# An antibody Fv against the bacillithiol system protein YtxJ

The target was the bacillithiol system protein YtxJ from Chitinophagaceae.

Target sequence: MQLTPLESLDQLKELSQSESKQVILKHNTTCPISKGVLQRLESTDAVIPGIATIHVLDLHAHRDVSDAIATQFGVEHQSPQLLVLQKGSCVYTEWGYDISAEATAEALEDVGN

Starting Fv: VH: QVQLVQSGAEVKKPGSSVKVSCKASGGSLLSLVLSWVRQAPGQGLEWMGWISSLLDKTNYAQKFQGRVIITADESSNTAYMELNSLKSEDTAVYYCAKTELYRLGGGIYLTADPLDIWGQGTMVTVSS VL: DIVLTQTPLSLPVSLGDQASISCRSSQSLLHSDGNNLRHWYLQKPGQSPKLLIYKLSNRASGVPDRFSGSGSGTDFTLKISRVEAEDLGVYFCSQSLQPPSITFGAGTKLELK

Structure prediction before any mutation:
């Protein structure tokens, strides 16, 4: 999957209001666990059906965006953390070592379109 | 640190409308969820509704549904509460307050709680 | 409609006294989601309300440890171990329920004898 930076509240607004599922990864650039998760998600073998892009939030550079995610979706902050947003809701979240494309793909089958 | 500064006191006639502003500083309006609460003289607190401009969502207390309109202007970093068809019992101090969202009922419902940073309040007097 | 009954409505004290304020919901607070959205606010004369206790028992930033909150079932309580002059004012309890609404108690005026 392709990686695109998430760097602003305006970008978060667009992702949050999207009709399609949008994947955000909260990434800690100094954490080996977070680096490992990012590498596995970037792999060409990592597939989440219907998802071409992961929006990567650098937790050290953009605390305002990280805080807004926690306060607006009612999801306790974790590092690293994957979130799937759709139509103003967080429809899936996972954190730490348990983040994977497979787990995300399986969970999204249960959510539907 | 976020601060909320409200517009000044207003005197209105019955049947008119009032629009109270709440300007945020120290943070973007997109990072905030705002509730509106009123307090009639010598009375308790009454929740009116909340807004998230990031989610493009509003929620109104049933008592005010159809009379209250809560909006946000991101370019001025300001939220507004408009109350229509004013009556003498609408005489109150109107507050905006910063909050966060919680999911209830398995994620079906959103509620805005607690109210941790409050504006200074805006006195609205409705008299003939 | 949900009603929060706050008792007492007036609480005369001497400085140094212990104070206790109770709040009772007209309906069961049993939420399947486990959320505890019960809070306390202090409004000093001529000021806006300020958050004092959130989620039943957590002190807001800058709130001294002489304030404590507890509760179970339909009842929750605010205690002040030693009343100081700065604690005088009106205390409001609040609760959020399904469907989402915020209900406030009528207030308790903590005042000197």
């Amino acid at each position: 999957m392709q990686l695109t930076p998430l760097e602003s509240l305006d970008q978060l607004k667009e992702l949050s209001q999207s009709e399609s599922k949008q994947v955000i990864l909260k990434h800690n650039t100094t954490c080996p666990i977070s680096k490992g998760v990012l590498q596995r998600l970037e792999s060409t073998d990592a597939v989440i059906p219907g998802i071409a892009t992961i929006h990567v939030l650098d937790l050290h550079a953009h605390r305002d965006v990280s805080d807004a995610i926690a306060t607006q979706f009612g999801v306790e902050h974790q590092s690293p953390q994957l979130l799937v947003l759709q139509k103003g809701s967080c429809v899936y979240t996972e954190w730490g070592y348990d983040i994977s494309a497979e787990a995300t793909a399986e969970a999204l089958e249960d959510v539907g379109n | 640190q976020v601060q909320l500064v409200q517009s000044g006191a207003e005197v209105k006639k019955p049947g008119s409308s009032v629009k109270v502003s709440c300007k945020a500083s120290g943070g973007s309006l997109l990072s905030l969820v705002l509730s509106w609460v009123r307090q009639a003289p010598g009375q308790g607190l009454e929740w009116m509704g909340w807004i998230s401009s990031l989610l493009d969502k509003t929620n109104y207390a049933q008592k005010f549904q159809g009379r209250v309109i809560i909006t946000a202007d991101e370019s001025s970093n300001t939220a507004y509460m408009e109350l229509n068809s004013l009556k003498s019992e609408d005489t109150a101090v109107y507050y905006c307050a910063k909050t966060e969202l919680y999911r209830l009922g398995g994620g079906i419902y959103l509620t805005a709680d607690p109210l941790d940073i409050w504006g200074q309040g805006t006195m609205v007097t409705v008299s003939s | 409609d949900i009603v929060l009954t706050q008792t007492p409505l007036s609480l005369p004290v001497s400085l140094g006294d212990q104070a206790s304020i109770s709040c009772r919901s007209s309906q069961s607070l049993l939420h399947s989601d486990g959320n505890n959205l019960r809070h306390w606010y202090l409004q000093k004369p001529g000021q806006s309300p300020k958050l004092l206790i959130y989620k039943l028992s957590n002190r807001a930033s800058g709130v001294p440890d002489r304030f404590s909150g507890s509760g179970s079932g339909t009842d929750f309580t605010l205690k002040i171990s030693r009343v100081e002059a700065e604690d005088l004012g009106v205390y409001f309890c609040s609760q959020s329920l399904q469907p989402p609404s915020i209900t406030f108690g009528a207030g308790t005026k903590l005042e000197l004898k």

Every structure and every effect on binding described here was predicted by computer, and none was measured.

## CDR-H3 and CDR-L2

The first variant carried heavy-chain E100D (numbering is sequential along each chain), shortening a CDR-H3 glutamate that rested against target Thr71. It ranked far lower than the starting design, which remained the incumbent, and it could not be placed reliably on the target. Aspartate keeps the charge but is one methylene shorter, so reach or local loop geometry probably mattered.

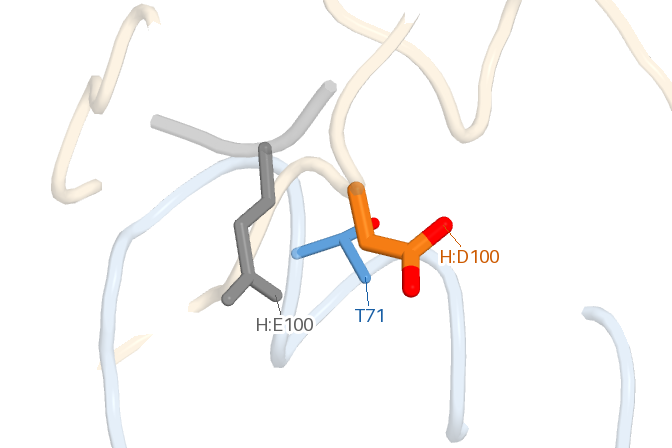
Heavy-chain E100D near target Thr71, overlaid on the earlier pose, with the old side chain in gray, the new one in orange and the target in blue. Dashes in these pictures mark polar contacts in a single prediction; the discussion ignores those that don't recur across predictions.

Light-chain N58K put a lysine in CDR-L2, where the asparagine had made no consistent contact with the target. This variant ranked far below the incumbent and had no dependable binding mode. The replacement added length and positive charge, but the contacts did not explain the result.

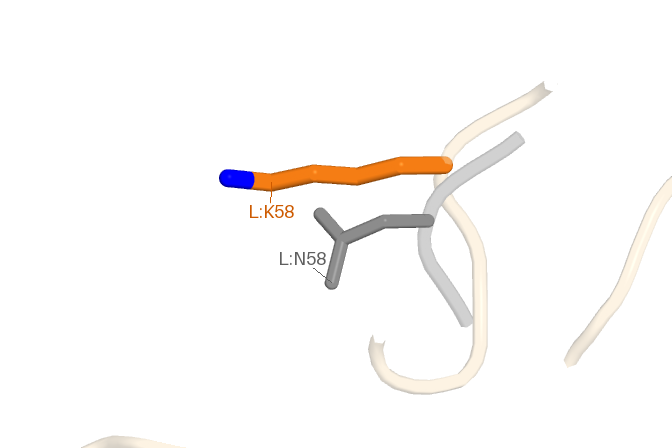
Light-chain N58K, with no target residue near enough to be drawn.

## CDR-H1 and CDR-H2 against the target's helices

Heavy-chain S31I and S52H were introduced together. Ser31 in CDR-H1 had lain against target Leu9, and Ser52 in CDR-H2 had formed a hydrogen bond with target Gln72. The pair ranked far lower than the incumbent, and no trustworthy model of the complex emerged. Two bulkier side chains may have crowded the helical surface, although neither could be blamed individually.

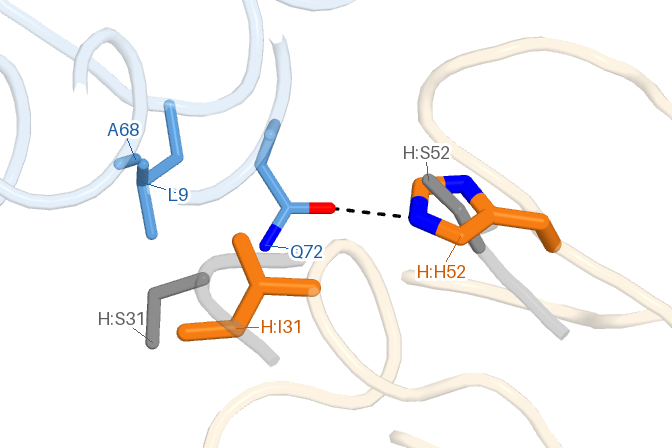
Heavy-chain S31I and S52H with target Leu9, Ala68 and Gln72.

The replacement L54D changed a heavy-chain leucine that nestled among target Leu12, Lys13 and Gln72 while its backbone hydrogen-bonded to target Gln17. The aspartate variant ranked far lower, and its position on the target was uncertain. Leucine can cover both another leucine and the hydrocarbon stems of lysine and glutamine. A short carboxylate probably lost that cover and was costly to remove from water, even with a lysine nearby.

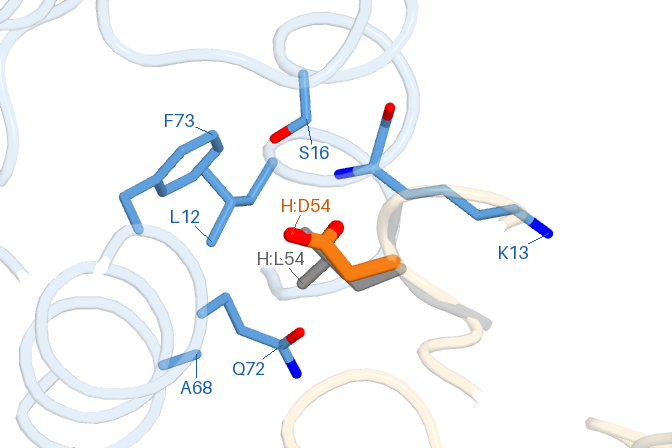
Heavy-chain L54D overlaid on the earlier pose, among target Leu12, Lys13, Gln72 and Phe73.

Heavy-chain L30F enlarged a CDR-H1 leucine that touched target Leu9 and Asp10 and made a backbone hydrogen bond to target Gln72. With phenylalanine, the design ranked far beneath the incumbent and yielded no reliable contacts. Since this residue bridged two helical stretches of the target, a rigid ring may have disturbed its fit to both.

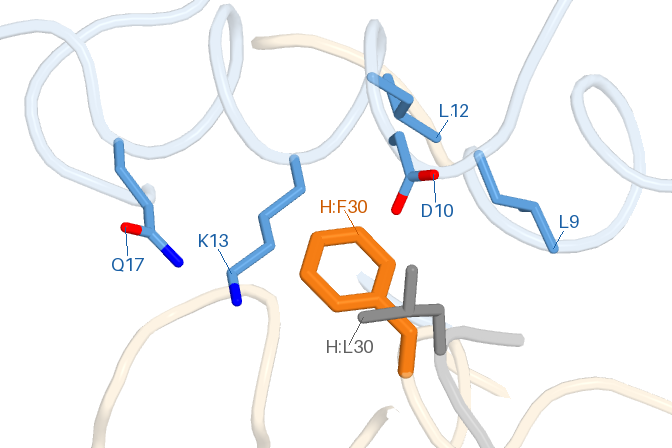
Heavy-chain L30F overlaid on the earlier pose, beside target Leu9, Asp10 and Lys13.

Next, heavy-chain S52A removed the hydroxyl from the serine that hydrogen-bonded to target Gln72. The result ranked far lower, with no well-defined complex. Alanine adds no bulk, so the missing polar group was a likelier cause than crowding.

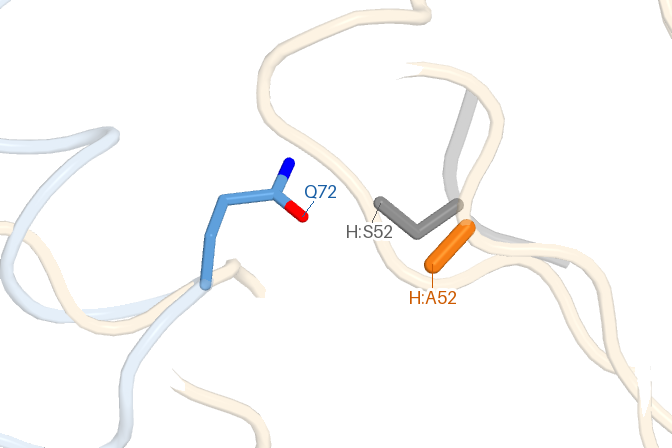
Heavy-chain S52A overlaid on the earlier pose, facing target Gln72.

Heavy-chain L30T returned to the leucine beside target Leu9 and Asp10, this time with a smaller, polar residue. It too ranked far lower and could not be positioned with confidence. Threonine branches close to the backbone and offers less nonpolar surface. Taken with the phenylalanine result, this suggested that the site favored leucine's particular size and shape.

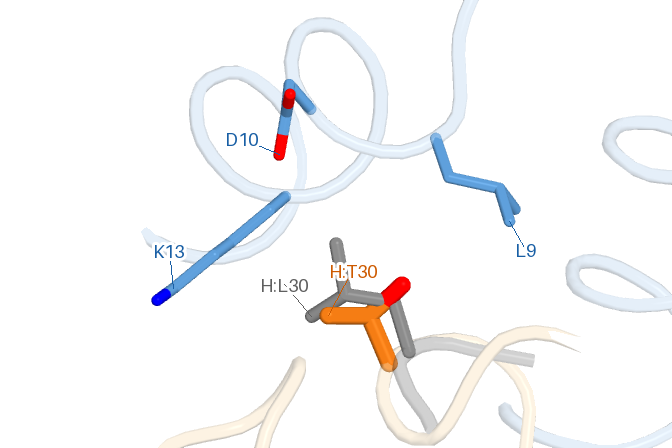
Heavy-chain L30T overlaid on the earlier pose, beside target Leu9, Asp10 and Lys13.

## Along CDR-H2 and CDR-H3

Heavy-chain D56G removed a CDR-H2 side chain that had only grazed target Gln17. The variant ranked higher than the starting design and became the incumbent. Gly56 had equally little contact, but its neighbor, heavy-chain Lys57, now lay against target Gly88 and hydrogen-bonded to that residue's backbone and to target Ser89. Glycine's conformational freedom may have let the loop turn more easily, or removing the adjacent negative charge may have freed the lysine.

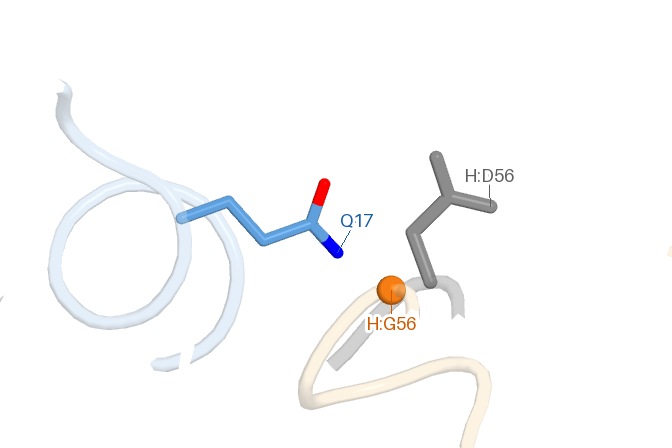
Heavy-chain D56G near target Gln17.

On this new background, heavy-chain E100D again shortened the glutamate that met target Thr71. Once more the variant ranked far lower than the incumbent, and no credible pose was found. The change in CDR-H2 had apparently done nothing to make the shorter acid acceptable in CDR-H3.

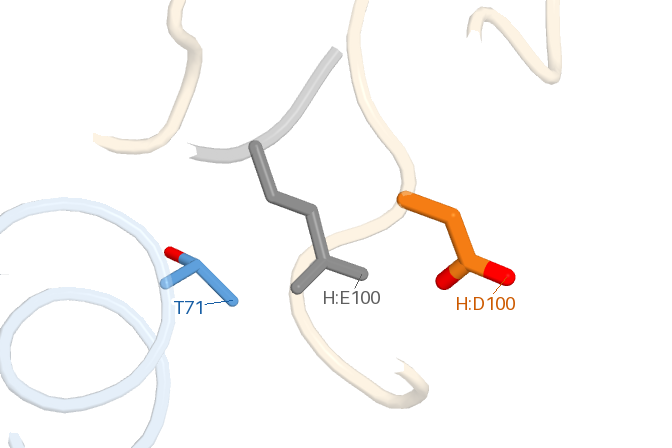
Heavy-chain E100D overlaid on the earlier pose, next to target Thr71.

Heavy-chain L54E placed glutamate where leucine had sat among target Leu12, Lys13 and Gln72. This design ranked far below the incumbent, with its binding geometry unresolved. The longer acid had fared poorly just as aspartate had, which pointed to the loss of nonpolar character more than to insufficient reach.

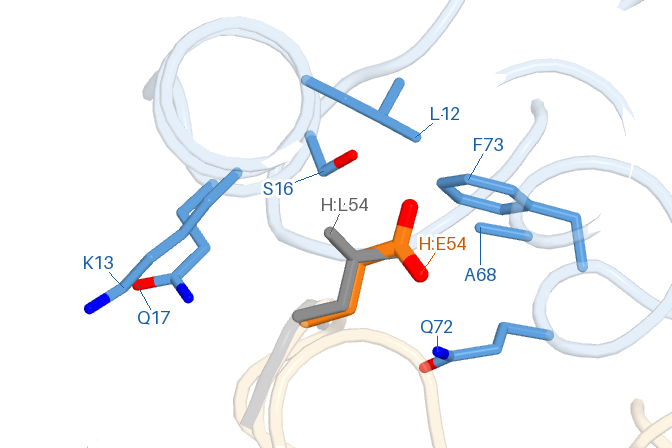
Heavy-chain L54E overlaid on the earlier pose, among target Leu12, Lys13, Gln17, Gln72 and Phe73.

Another variant combined heavy-chain L115S, in CDR-H3, with light-chain N58K. Neither original residue had been in regular contact with the target. The combination ranked higher, and both replacements passed into the incumbent alongside D56G.

The new residues made no steady contact either, but heavy-chain Arg103 gained hydrogen bonds to the backbone of target Gln72 and Gly88. Meanwhile, heavy-chain Lys57 lost its two hydrogen bonds and heavy-chain Glu100 left target Thr71, so that contact alone was unlikely to explain the E100D results. An indirect shift of CDR-H3 was a plausible cause of the gain. Neither replacement could take the credit, because L115S was never tested alone and N58K alone had ranked far lower on a different background.

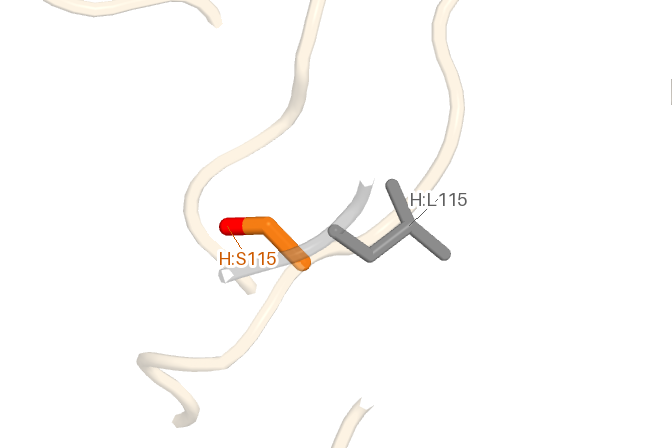
Heavy-chain L115S, with no target residue near enough to be drawn.

Heavy-chain S52G deleted the serine side chain that hydrogen-bonded to target Gln72. The glycine variant ranked far lower than the incumbent. Gly52 merely brushed Gln72, and the surrounding contacts were rearranged. Backbone hydrogen bonds appeared from heavy-chain Ser31 to target Thr71 and from heavy-chain Leu32 and Ser53 to target Gln72. Those from heavy-chain Ser53 and Leu54 to target Gln17 disappeared, as did the contact of heavy-chain Leu30 with target Asp10. In keeping with the alanine and histidine variants, a small hydroxyl-bearing residue seemed to hold these loops in register.

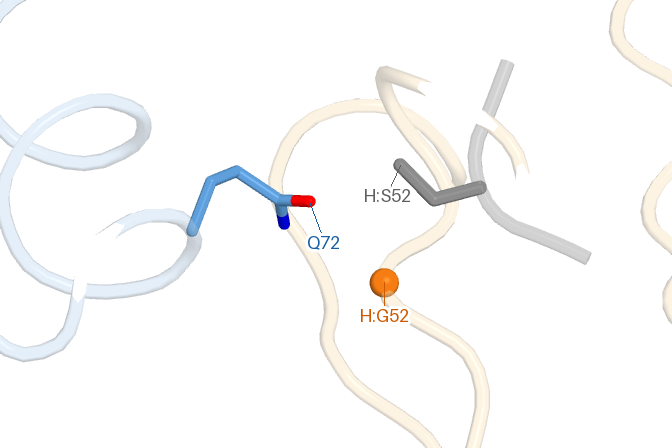
Heavy-chain S52G facing target Gln72.

Heavy-chain L110P introduced proline at a CDR-H3 position where leucine had no persistent contact with the target. It ranked higher and was carried forward as the incumbent. Pro110 did not engage the target itself, but heavy-chain Lys57 recovered its hydrogen bonds to target Gly88 and Ser89, and heavy-chain Glu100 returned to target Thr71. Heavy-chain Arg103 gave up hydrogen bonds to the backbone of target Gln72, Phe73 and Gly88. Proline restricts backbone rotation and may have steadied a favorable loop shape, although the exchange of contacts did not by itself account for the gain.

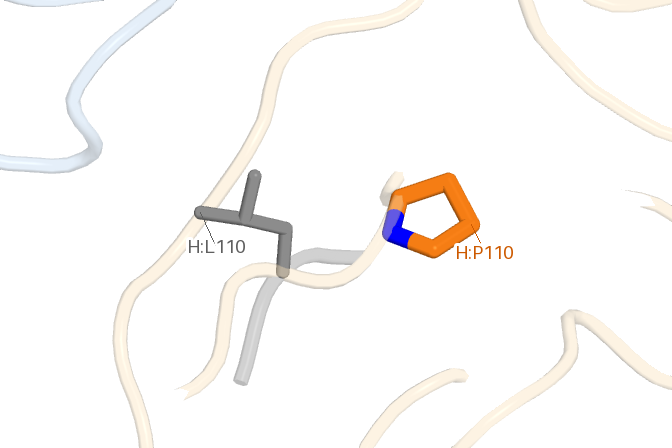
Heavy-chain L110P, with the previous binder overlaid on the new pose and no target residue near enough to be drawn.

With heavy-chain L54H, an imidazole ring took the place of the leucine side chain lodged against target Leu12, Lys13 and Gln72. The variant ranked far lower, and its placement was unreliable. Histidine is mostly neutral, so negative charge could not be the whole explanation at this position. All three replacements were consistent with a site that preferred an aliphatic group to a polar one.

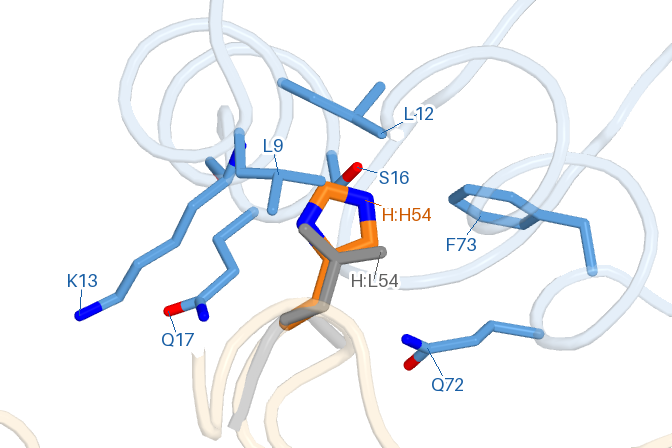
Heavy-chain L54H overlaid on the earlier pose, among target Leu9, Leu12, Lys13, Gln72 and Phe73.

Heavy-chain K57T shortened the lysine that lay on target Gly88 and hydrogen-bonded to its backbone and to target Ser89. This variant ranked lower, leaving the incumbent in place. Thr57 made no lasting contact, and heavy-chain Glu100 also lost touch with target Thr71. Threonine can form hydrogen bonds, but it was probably too short to span the gap that lysine had crossed.

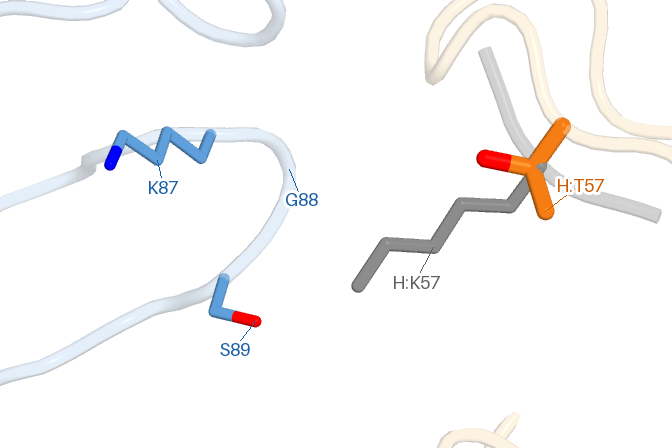
Heavy-chain K57T near target Lys87, Gly88 and Ser89.

## The interface as a whole

The best design carried heavy-chain D56G, L110P and L115S together with light-chain N58K. It ranked far higher than the starting Fv, and its interface was predicted with confidence.

Final Fv: VH: QVQLVQSGAEVKKPGSSVKVSCKASGGSLLSLVLSWVRQAPGQGLEWMGWISSLLGKTNYAQKFQGRVIITADESSNTAYMELNSLKSEDTAVYYCAKTELYRLGGGIYPTADPSDIWGQGTMVTVSS VL: DIVLTQTPLSLPVSLGDQASISCRSSQSLLHSDGNNLRHWYLQKPGQSPKLLIYKLSKRASGVPDRFSGSGSGTDFTLKISRVEAEDLGVYFCSQSLQPPSITFGAGTKLELK

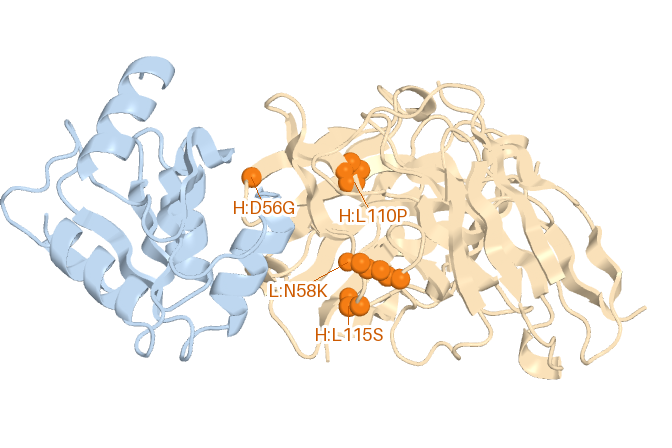
The final complex, with the target in pale blue, the Fv in pale orange and the side chains that differ from the start as orange spheres.

The predictions favored a heavy chain gathered around target Gln72 and the neighboring helical surface from Leu9 to Gln17. The clearest preferences were for leucine at heavy-chain positions 30 and 54, supplying aliphatic packing, and serine at 52, supplying a compact hydrogen-bond partner for Gln72. Lysine was preferred at heavy-chain 57, where a long donor reached target Gly88 and Ser89, and glutamate was preferred to aspartate at heavy-chain 100, beside target Thr71.

Other modelled contacts were never tested by replacement. Heavy-chain Val33, Leu55 and Leu101 surrounded target Gln72, with Leu101 also making a backbone hydrogen bond to target Thr71. Heavy-chain Arg103 lay across target Phe73, Gly74 and Val75, and heavy-chain Glu74, in the framework, formed a salt bridge with target Lys13 while sitting close to the like charge of target Asp10.

For predicted binding, the heavy-chain changes to avoid were polar or charged residues at 54, an aromatic or small polar residue at 30, loss of the hydroxyl at 52, and shorter side chains at 57 and 100. The predictions favored keeping those contact residues and adjusting loop positions that scarcely met the target, as with glycine at heavy-chain 56 and proline at heavy-chain 110.